Student: The target is a type II toxin-antitoxin system RelE/ParE family toxin from Nostoc sp.: MRLVFLELAVSDLASIRDYIGNANPSAAREVATRLQQIIKKLLVMPNIGKPGRVFGTRELVTPPIGKTVYVVVYGVQDTHLEILRILPGMRDIDRILDEADIDQE

The starting nanobody, numbered sequentially, is: QVQLQESGGGLVQAGGSLRLSCAASGSIYSFIYMGWYRQAPGKEREFVAGITLRGKTKYADSVKGRFTISRDNDTVYLQMNSLKPEDTAVYYCAAKQLVNLRKRSEFAYWGQGTQVTVSS

Tutor: All structures and binding effects here are computed by a model that scores the interface, not measured.

Student: What does the first round, K56T in CDR2, do?

Tutor: Predicted binding is unchanged. The lysine only grazes target D98 and I102, and threonine still grazes D98, so little seems at stake. We keep the parent sequence.

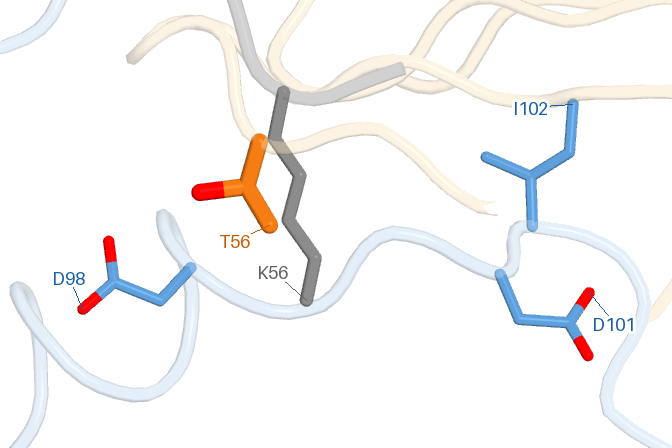
K56T near target D98, D101 and I102, with the old side chain gray, the new orange and target residues blue. The close-ups each come from a single predicted structure, whose polar contacts are dashed; only those that persist from model to model count as bonds in the text.

Student: And S30L in CDR1?

Tutor: It is inferior by the score, so serine stays. Both residues lie against target F55 and share a backbone hydrogen bond with it. The contacts don't explain the drop, though leucine may be too bulky here.

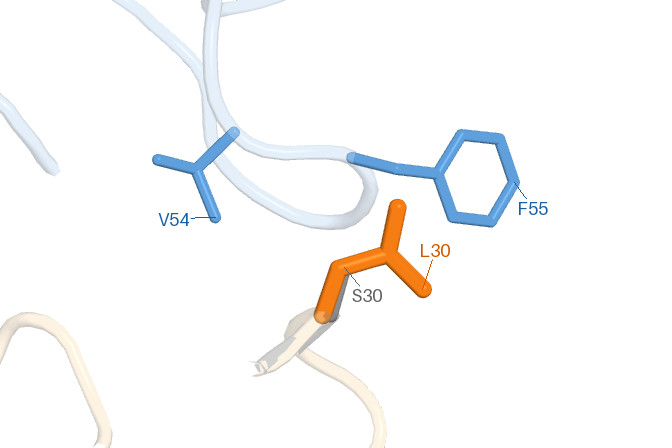
S30L beside target V54 and F55.

Student: What about I32P with K58L?

Tutor: Predicted binding is greatly reduced, with no reliable placement of the binder. CDR1's I32 rests on target V54, L97 and A100, while CDR2's K58 has no steady partner. Proline could disrupt that hydrophobic contact and distort the loop, but neither mutation is tested alone.

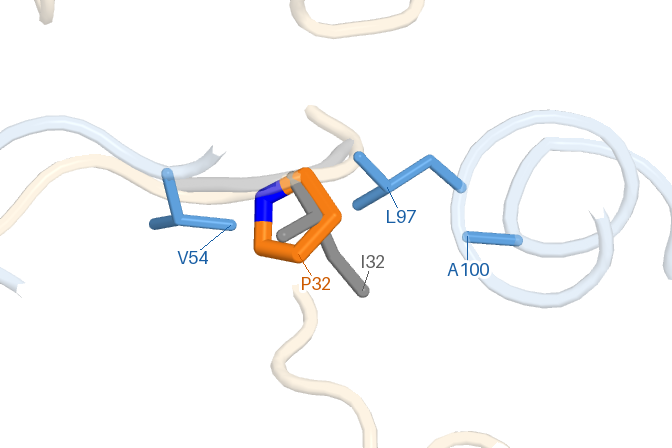
I32P, overlaid on the earlier pose, with target V54, L97 and A100.

Student: How do R54N, K56R and L98N fare?

Tutor: They are far inferior by the score, and the binding mode becomes uncertain. CDR2's R54 forms salt bridges with target D94 and D98, and CDR3's L98 sits against target V73 and R85. The asparagines remove a charge and a hydrophobic side chain, either plausibly costlier than changing the peripheral K56.

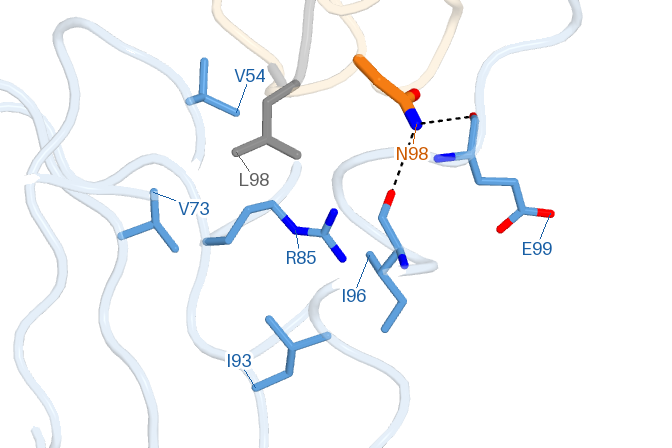
L98N with target V54, V73, R85, I93, I96 and E99.

Student: Next, T52L and L53M in CDR2?

Tutor: Predicted binding is improved, and this becomes the parent sequence. T52 only brushes target L97 and D101, whereas leucine nestles against D98, A100 and I102. Methionine keeps the contact with target V54 and adds L97. Framework F47 also gains target I102, though binder I32 and Y33 each lose a contact. Broader hydrophobic coverage probably helps.

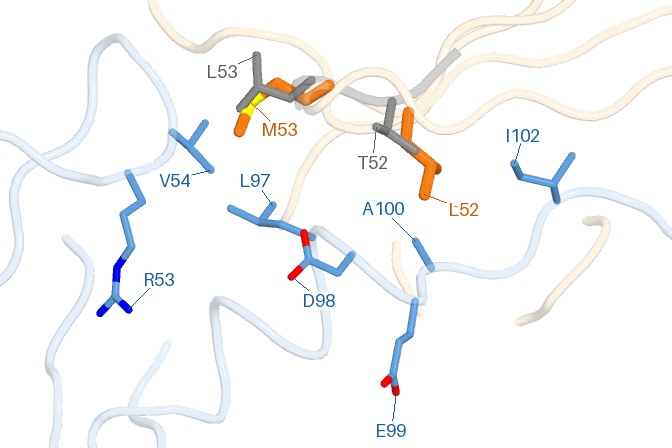
T52L and L53M with target R53, V54, L97, D98, A100 and I102.

Student: What happens with I32L, L52E and L98V?

Tutor: The model finds no convincing pose, and predicted binding is sharply reduced. Glutamate would put a negative charge near target D98. The other mutations reshape side chains touching target L97, V73 and R85. Any of them could be responsible.

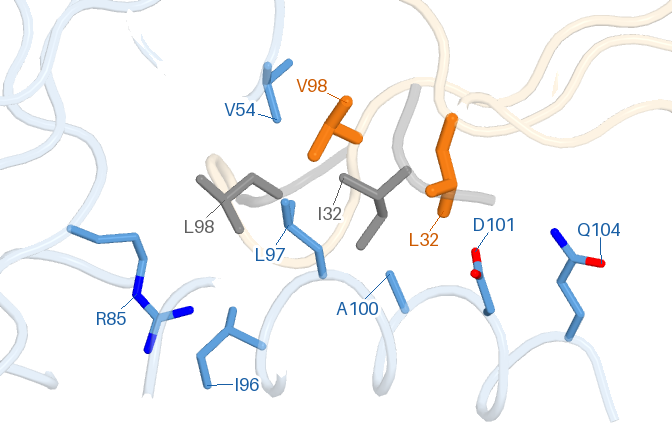
L98V and I32L with target V54, R85, I96, L97 and A100.

Student: And V99S in CDR3?

Tutor: It is superior by the score and joins the parent sequence. Valine touches target L84, while serine touches both L84 and L6, although binder Y29 loses its hydrogen bond to target Q77. A smaller residue may let the loop settle better, but the contacts offer no firm explanation.

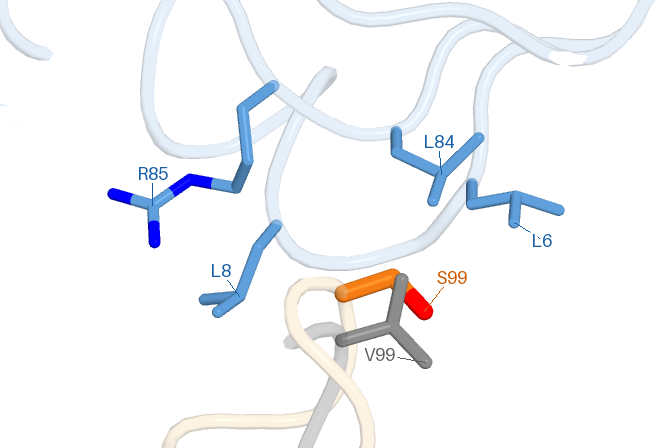
V99S with target L6, L8, L84 and R85.

Student: What about Y33L with L52N?

Tutor: Predicted binding holds level, so neither is kept. In CDR1, leucine retains tyrosine's contact with target I102 and adds A100 and D101. Asparagine gives up I102 but hydrogen-bonds to the target backbone at L97, D98 and A100. Binder K58 also gains a salt bridge to target D101. Polar bonds may be compensating for lost packing.

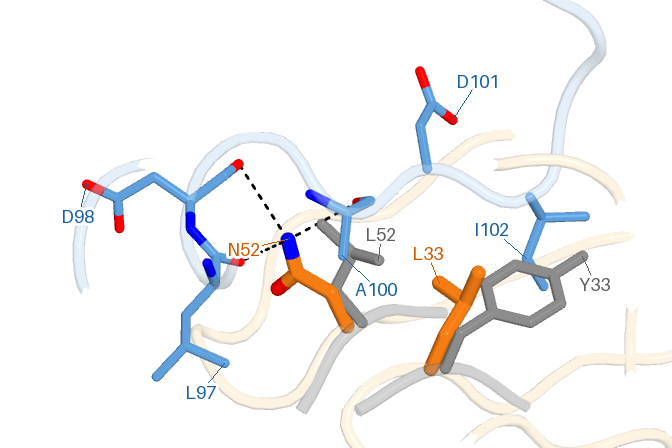
L52N and Y33L with target L97, D98, A100, D101 and I102.

Student: And Y33L and L52N together with L101M?

Tutor: Again predicted binding is unchanged, and the parent sequence stands. The asparagine makes the same backbone bonds. In CDR3, L101 touches target L8 and I96, whereas methionine moves to E7, with no evident net benefit.

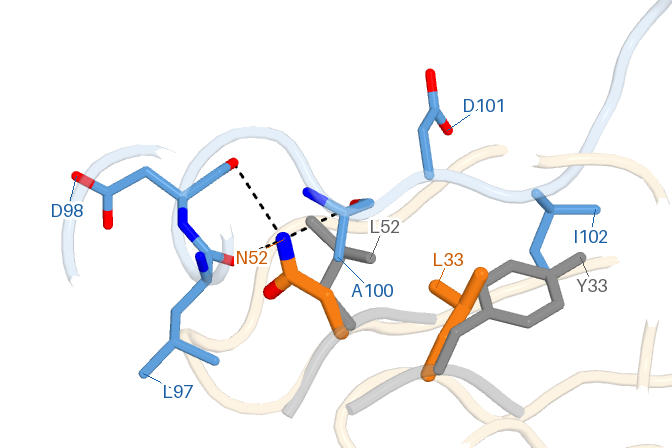
L52N and Y33L beside target L97, D98, A100, D101 and I102.

Student: What do M53L and K103R do?

Tutor: They tie with the parent sequence by the score and are set aside. Leucine keeps target V54 but loses L97, and neither residue at CDR3 position 103 steadily touches the target. This hints that T52L mattered more than L53M earlier.

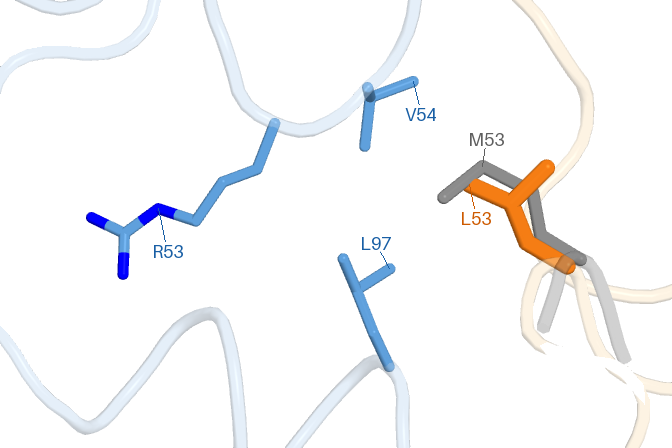
M53L with target R53, V54 and L97.

Student: How about I28L, Y29L and L98T?

Tutor: Predicted binding is heavily reduced, and no dependable pose emerges. In CDR1, I28 touches target Q77, while Y29 covers G56, T57, G75 and L84 and hydrogen-bonds to E82. Glycines leave room for a flat ring, which leucine cannot mimic. Binder L98 changes too, however, so the cause is unresolved.

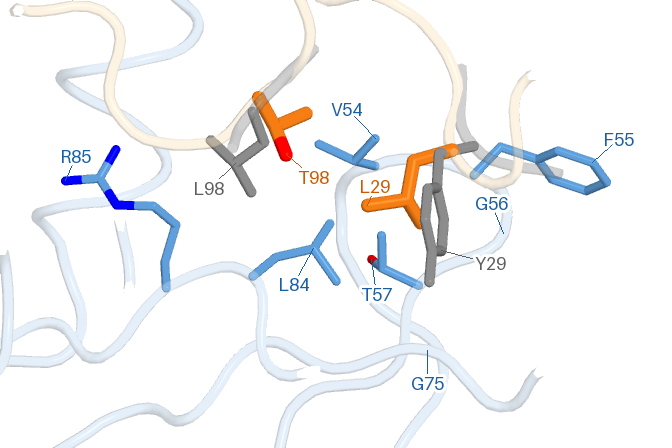
Y29L and L98T, overlaid on the earlier pose, with target G56, T57, G75, L84 and R85.

Student: And Y29F with N100D?

Tutor: The pair is far inferior by the score. Phenylalanine keeps the ring contacts but lacks the hydroxyl that bonds to target E82. CDR3 position 100 skims target L8 either way. The lost bond is a likely cause, but so is adding a negative charge near an acidic target surface.

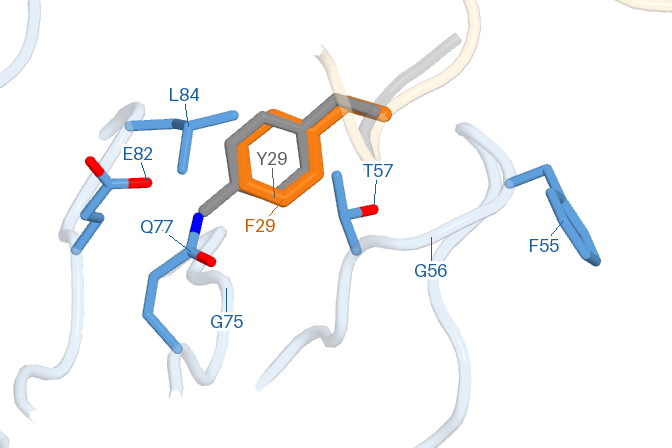
Y29F with target G56, T57, G75, Q77, E82 and L84.

Student: What comes of I28F, K103A and R104P?

Tutor: Predicted binding is about the same, and none is carried forward. Phenylalanine meets target Q77 as isoleucine does. CDR3 positions 103 and 104 have at most glancing contacts, which may explain their tolerance.

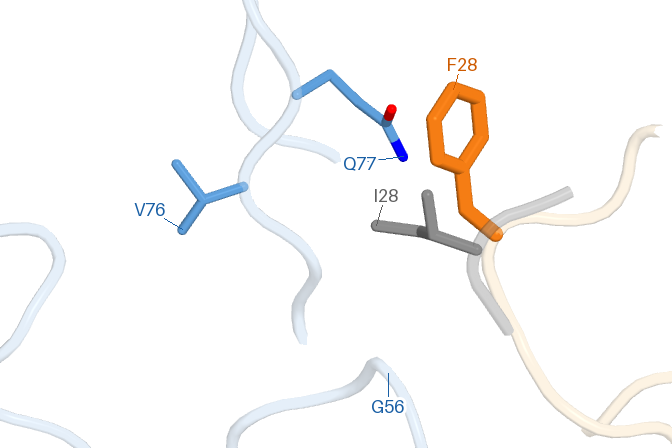
I28F with target G56, V76 and Q77.

Student: And R54K, K96I and N100P?

Tutor: Predicted binding is much reduced. Despite its charge, lysine loses arginine's salt bridges to target D94 and D98 and its contact with L97. In CDR3, isoleucine gains target I102 and proline leans on L8, but binder L52 and S99 lose contacts. Arginine's reach and forked tip may matter, although proline could also distort CDR3.

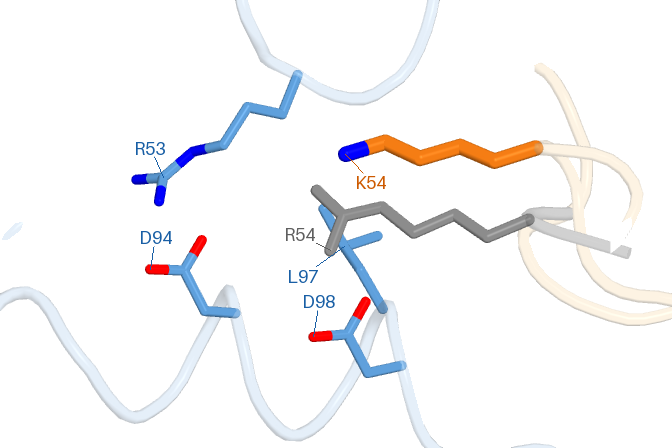
R54K with target R53, D94, L97 and D98.

Student: What about Y33L, K103S and R104K?

Tutor: The score shows no real difference, so the parent sequence remains. Leucine touches target I102 just as tyrosine does, and neither new CDR3 residue holds a steady contact.

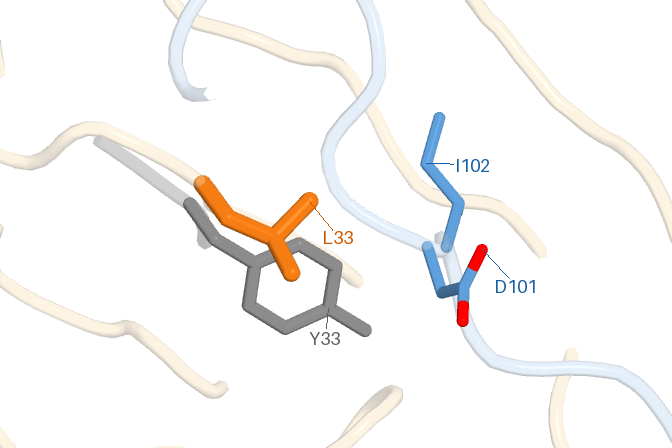
Y33L with target D101 and I102.

Student: And Y33L, K96V and L101M?

Tutor: Predicted binding is improved, and all three are kept. Leucine still meets target I102, and valine drops lysine's faint contact with D101. Methionine retains target I96, trades L8 for A100 and gains a backbone hydrogen bond to R85, as does binder L98. Y33L and L101M appeared in level rounds, so K96V may help reseat CDR3, but it is never tested alone.

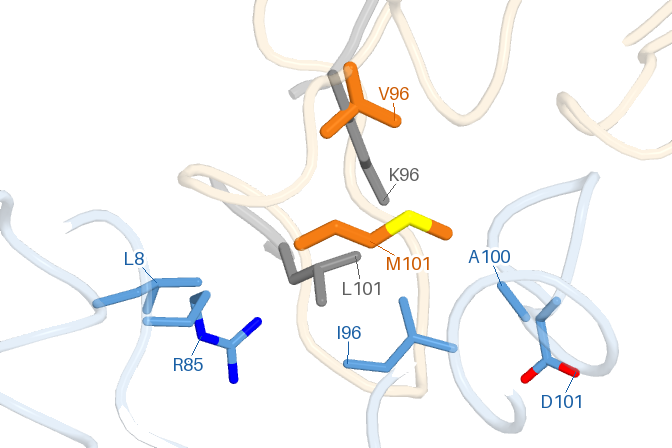
L101M and K96V with target L8, R85, I96, A100 and D101.

Student: Which design is best overall?

Tutor: That one, which carries Y33L, T52L, L53M, K96V, V99S and L101M and is far superior to the start by the score: QVQLQESGGGLVQAGGSLRLSCAASGSIYSFILMGWYRQAPGKEREFVAGILMRGKTKYADSVKGRFTISRDNDTVYLQMNSLKPEDTAVYYCAAVQLSNMRKRSEFAYWGQGTQVTVSS

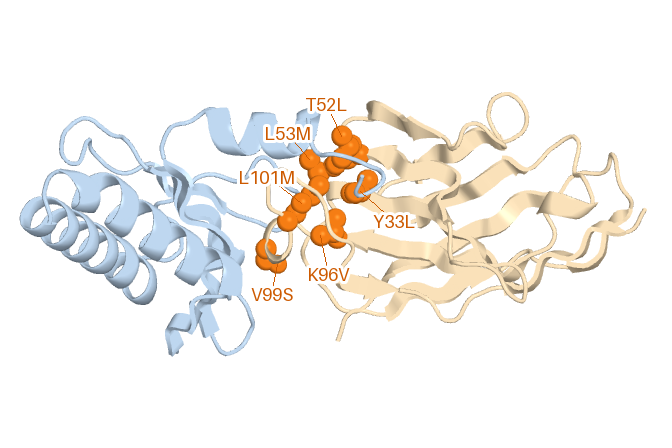
The final complex, with the target pale blue, the binder pale orange and mutated side chains as orange spheres.

Student: So what does this target want from a binder?

Tutor: The predictions favor tyrosine at binder position 29, lying over target G56 and G75 and bonding to E82, and arginine at 54, pairing with target D94 and D98. Hydrophobic side chains at binder 32, 33, 52 and 53 cover target V54, L97 and I102, though asparagine also appears workable at 52. In CDR3, L98 and M101 pack against target I96 and hydrogen-bond to R85 through their backbones. Serine is preferred to leucine at binder 30 and to valine at 99, while 103 and 104 seem permissive.

The predictions argue against replacing binder Y29, I32, R54 or L98, even conservatively, and against acidic residues at 52 or 100. Those warnings rest on combined mutations, so each individual effect remains an inference.